Biochemist: The target is an RNA polymerase sigma-70 region 4 domain-containing protein from Streptomyces carminius, possibly just one domain of it: MPAAYAAFCAPRRDVYTRYVAVRLGCRQLGEELAQAALGDLAMVWSEALQSASPAALAWNLLRSRIAARSSCSRGKGLHRVLPADQADALTLRYRVGVPLGQAADLLGISDREMAALVRTALRGLTDPACIS

The starting antibody Fv, numbered sequentially along each chain, is: VH: EVKLHQSGAELVNPGASVKISCKAPGYTSLIFRMEWVKQRPGHGLEWIGEIALASGFANYNEKFKDKATFTADTSSNTAYMQLSSLTSDDSAVYYCAKTNVLYWGQGTTVTVSS VL: DIELTQSPSSMYASLGERVTITCKASQDIDDLLNWFQQKPGKSPKTLIYHADELADGVPSRFSGSGSGQDYSLIISSLEFEDMGIYYCLQFFSLPQTFGGGTKLELK

Structural biologist: All structures and mutation effects here are computed predictions, not measurements.

Biochemist: What does heavy-chain T99V do?

Structural biologist: It is predicted to be severely damaging, so the starting design remains the running best. T99, in CDR-H3, rests against target Y94; with valine, no reliable complex emerges. The two side chains are similar in size, which suggests that threonine's hydroxyl matters.

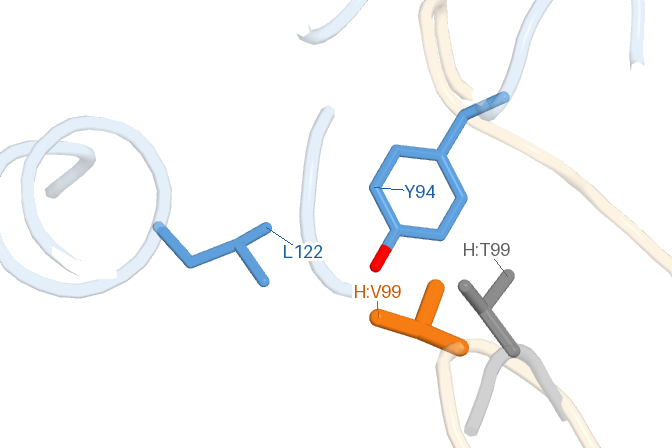
Heavy-chain T99V near target Y94 and L122, with the old side chain gray, the new one orange and target residues blue. Dashes in these pictures mark polar contacts in a single prediction; some don't hold up in repeat predictions, and the text doesn't count them.

Biochemist: And heavy-chain F57N + light-chain E53D?

Structural biologist: This mutant is predicted to bind better and becomes the running best. In CDR-H2, F57 lies against target R18, V96 and G97, whereas asparagine hydrogen-bonds to the G97 backbone. In CDR-L2, the shorter aspartate keeps the salt bridge to target R123. Neither mutation can be credited separately.

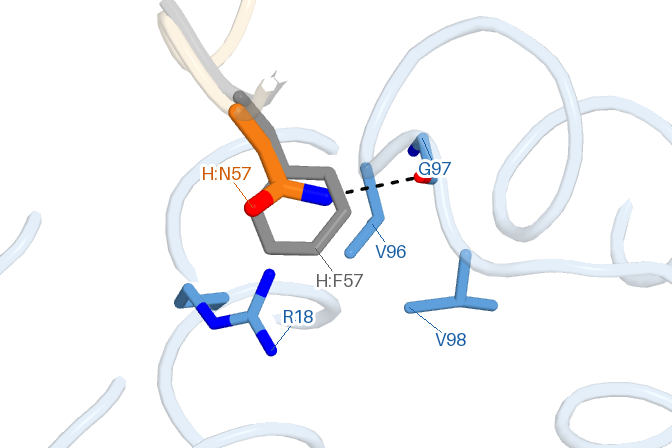
Heavy-chain F57N with target R18, V96, G97 and V98.

Biochemist: What about light-chain D52G + D53S?

Structural biologist: Predicted binding is far weaker, so both aspartates stay. Each forms a salt bridge with target R123, and without them the model finds no convincing arrangement. Losing both charges may be the cause, though glycine could also loosen the loop.

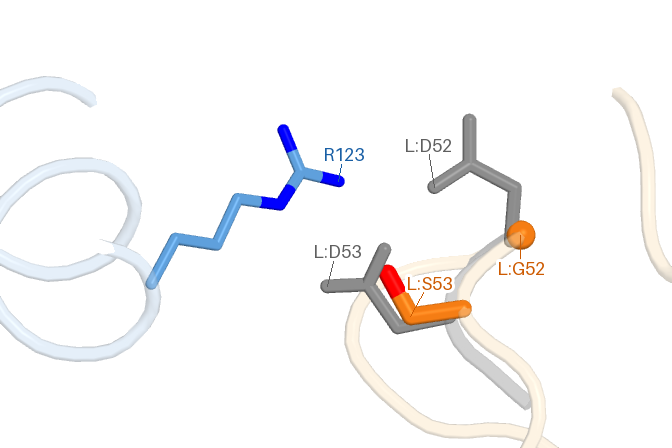
Light-chain D52G + D53S overlaid on the earlier pose, beside target R123.

Biochemist: How does heavy-chain T99H fare?

Structural biologist: It is predicted to destabilize the complex greatly and is dropped. Threonine's contact with target Y94 gives way to an uncertain docking. Since valine also fails, the site seems to need a side chain both small and polar.

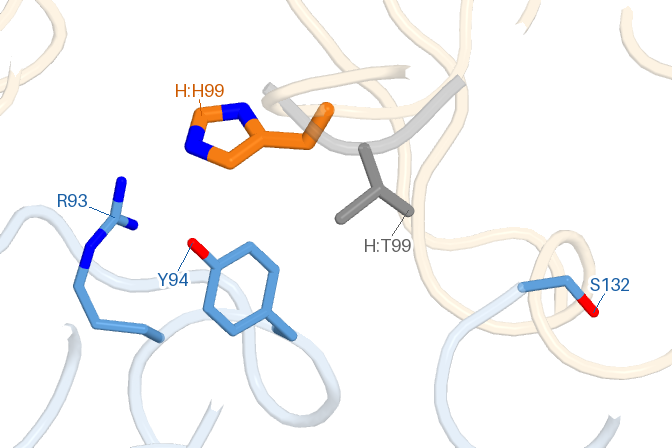
Heavy-chain T99H overlaid on the earlier pose, with target R93, Y94 and S132.

Biochemist: And heavy-chain S55T?

Structural biologist: That is expected to be a stronger binder, and it joins the running best. Serine in CDR-H2 hydrogen-bonds to the backbone of target R95 and V96. Threonine keeps the R95 bond and nestles against that residue, while heavy-chain R33 and N57 gain bonds to the target backbone at Y94 and V96. The added methyl may settle the loop along this stretch.

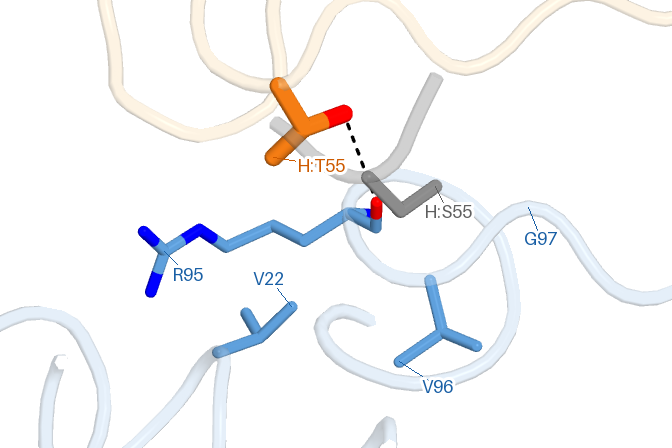
Heavy-chain S55T with target V22, R95, V96 and G97.

Biochemist: What happens with light-chain L32I?

Structural biologist: It is predicted to bind much worse, so leucine stays. In CDR-L1, leucine touches target A115 and R119, but isoleucine reaches only R119, and light-chain D31 loses its own R119 contact. Branching nearer the backbone probably fits this surface poorly.

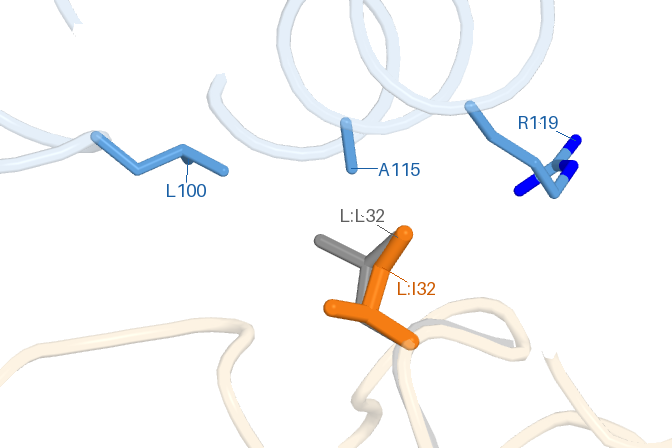
Light-chain L32I with target L100, A115 and R119.

Biochemist: And heavy-chain L30K?

Structural biologist: A far weaker binder is expected, and the mutation is discarded. Leucine in CDR-H1 sits against target G77, R95 and I131. Lysine merely grazes target S132, and the antibody shifts position. A positive charge is plausibly unwelcome beside R95 and hydrophobic I131.

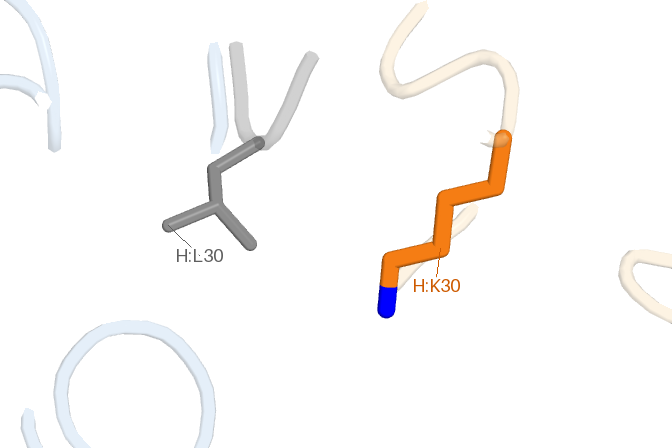
Heavy-chain L30K, with the old binder overlaid on the new pose and no target residue near enough to draw.

Biochemist: What does light-chain D30Y do?

Structural biologist: It is predicted to stabilize the complex and is carried forward. Aspartate in CDR-L1 contacts target R112 and A115, forming a salt bridge with R112. Tyrosine gives up that bridge but covers target D111 as well, and retains the backbone hydrogen bond to target R119. The broad ring apparently offers more than the charge.

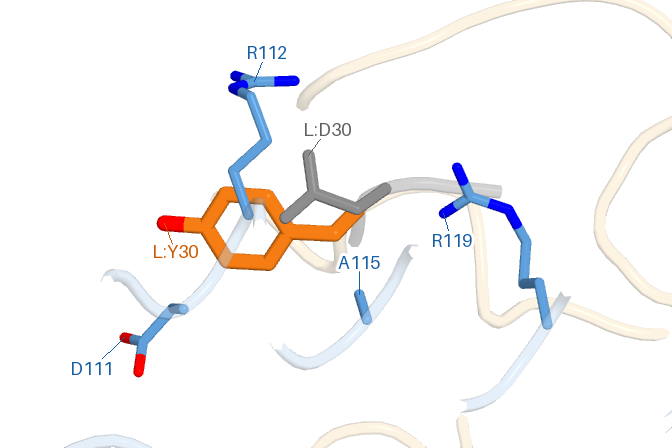
Light-chain D30Y with target D111, R112, A115 and R119.

Biochemist: How about heavy-chain T28V?

Structural biologist: Predicted binding is essentially unchanged, and threonine stays. Neither side chain at this CDR-H1 position touches the target consistently.

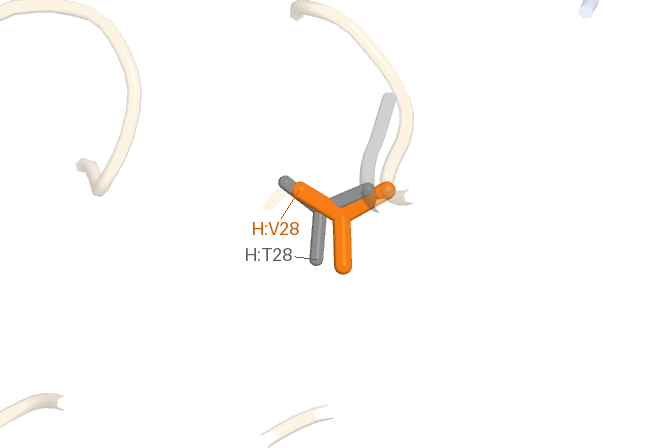
Heavy-chain T28V, with no target residue near enough to draw.

Biochemist: And heavy-chain Y27A?

Structural biologist: It is predicted to be tolerated, without displacing the running best. By now this tyrosine has no lasting target contact, and alanine makes none either.

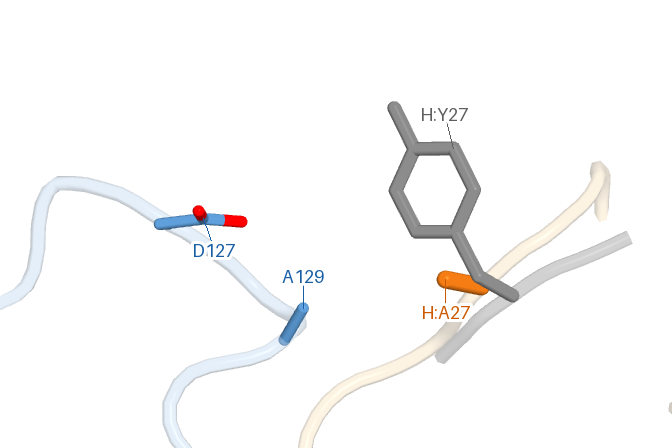
Heavy-chain Y27A with target D127 and A129.

Biochemist: Heavy-chain S29A?

Structural biologist: It is predicted to bind about equally well and is not kept. Serine's initial hydrogen bond to the target P128 backbone is already gone, and alanine adds no contact.

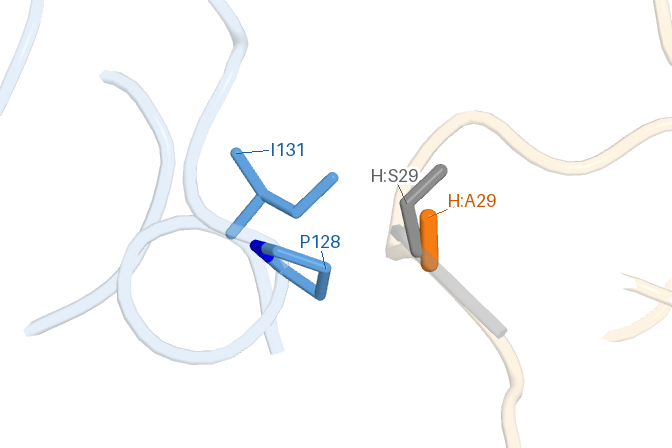
Heavy-chain S29A with target P128 and I131.

Biochemist: What about light-chain Y30L?

Structural biologist: Predicted binding is weaker, so tyrosine remains. Leucine still meets target D111, R112 and A115, but the backbone hydrogen bond to target R119 disappears, as does packing by light-chain D31 and L32 on that arginine. The ring may hold the loop in place better.

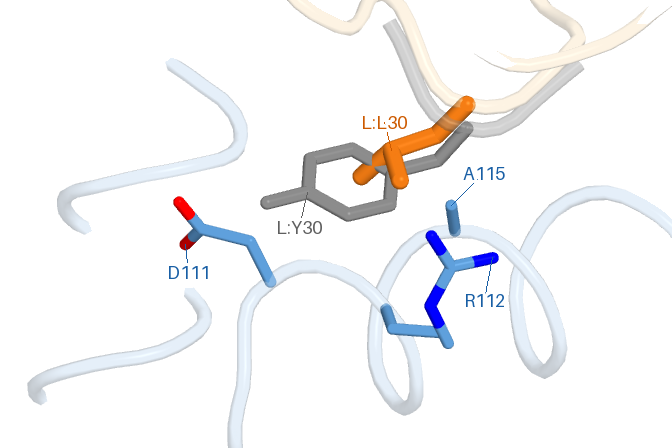
Light-chain Y30L with target D111, R112 and A115.

Biochemist: And light-chain D53S alone?

Structural biologist: It is predicted to be neutral, and the running best stands. Serine loses the salt bridge to target R123 and replaces it with nothing, so that bridge seems dispensable here. The earlier double mutant may have suffered from D52G or from the combination, though its background also differs.

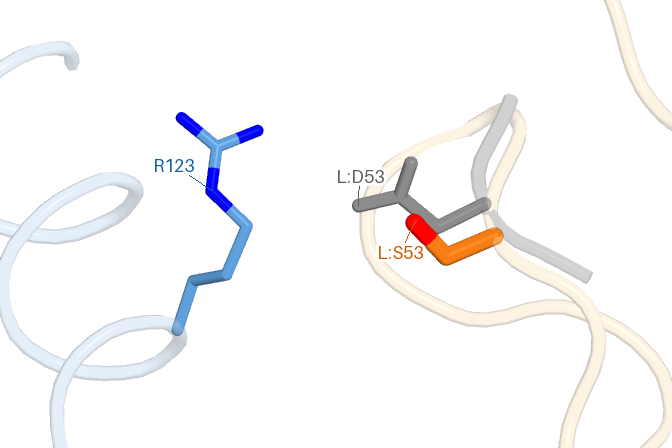
Light-chain D53S beside target R123.

Biochemist: How does heavy-chain Y27W + light-chain Y30R fare?

Structural biologist: The pair is predicted to be highly damaging and is rejected; no dependable binding mode appears. Heavy-chain Y27 has no persistent contact to lose, while light-chain Y30 covers target D111, R112 and A115. Arginine there could be repelled by target R112 and R119, but the bulky tryptophan may also contribute.

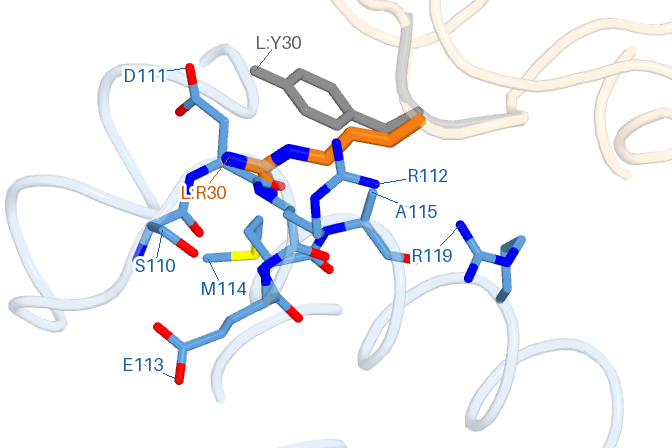
Light-chain Y30R overlaid on the earlier pose, with target D111, R112, A115, R119 and their neighbors.

Biochemist: And heavy-chain R33V + T55S?

Structural biologist: Predicted binding barely changes, so neither is adopted. In CDR-H1, valine keeps arginine's contact with target Y94, losing the bond to its backbone but removing a positive charge near target R93. Serine trades packing on target V22 and R95 for contact with V96 and extra hydrogen bonding to the target backbone. The antibody shifts, and gains may offset losses.

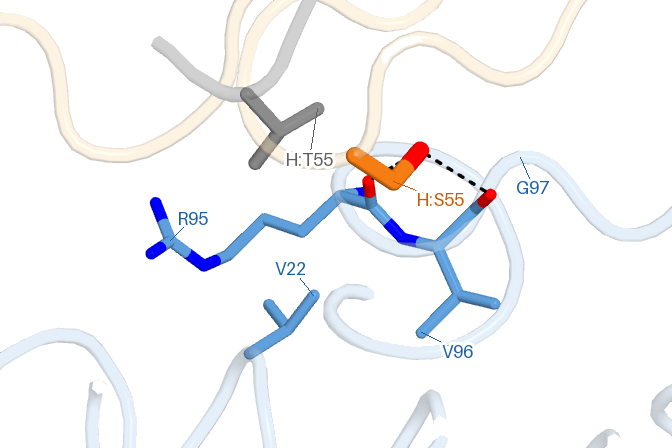
Heavy-chain T55S with target V22, R95, V96 and G97.

Biochemist: What about heavy-chain L30Y + T55Q?

Structural biologist: This mutant is expected to bind about as well, leaving the running best in place. Tyrosine keeps target G77 and exchanges R95 and I131 for L78. Glutamine still leans on target R95 but loses threonine's hydrogen bond and its contact with target V22. Heavy-chain N57 gains a bond to the R95 backbone, perhaps compensating.

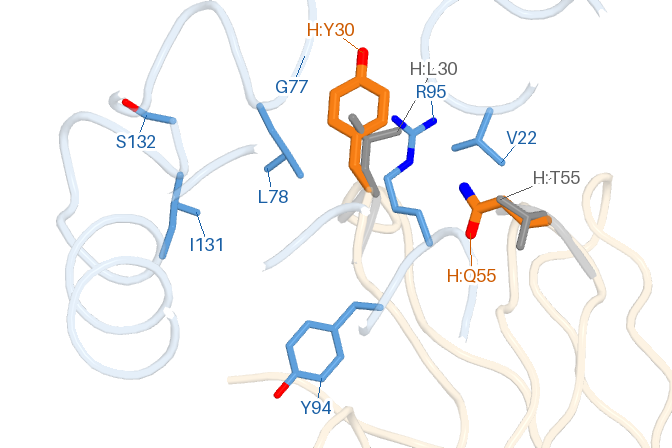
Heavy-chain L30Y + T55Q with target V22, G77, L78, R95 and I131 among the residues drawn.

Biochemist: Which design is best overall?

Structural biologist: The one with heavy-chain S55T + F57N and light-chain D30Y + E53D. It is predicted to bind far better than the start, with a confidently modelled interface: VH: EVKLHQSGAELVNPGASVKISCKAPGYTSLIFRMEWVKQRPGHGLEWIGEIALATGNANYNEKFKDKATFTADTSSNTAYMQLSSLTSDDSAVYYCAKTNVLYWGQGTTVTVSS VL: DIELTQSPSSMYASLGERVTITCKASQDIYDLLNWFQQKPGKSPKTLIYHADDLADGVPSRFSGSGSGQDYSLIISSLEFEDMGIYYCLQFFSLPQTFGGGTKLELK

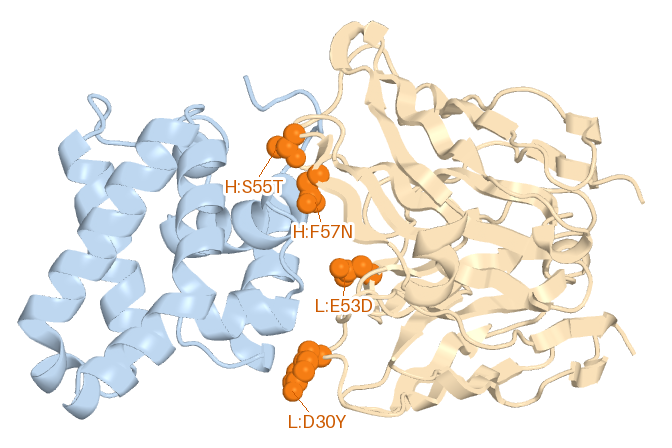
The final complex, target pale blue and binder pale orange, with side chains that differ from the start as orange spheres.

Biochemist: What does this target want from a binder?

Structural biologist: On the heavy chain, the predictions favor small, polar T99 against target Y94, which I31 and N100 also contact. They favor hydrogen bonding to the target backbone from R95 to G97, supplied by heavy-chain T55, N57 and N59, and an uncharged, hydrophobic side chain at heavy-chain 30. Heavy-chain E50 pairs with target R93, though no mutant probes it.

On the light chain, they favor aromatic Y30 and leucine at 32 along the target helix from D111 to R119. Light-chain D53 and heavy-chain 27 to 29 tolerate the single mutations tried, without gain.

They argue against valine or histidine at heavy-chain 99, lysine at heavy-chain 30, and leucine at light-chain 30 or isoleucine at light-chain 32. Replacing both light-chain aspartates near target R123 looks risky, as does adding positive charge against this arginine-rich surface.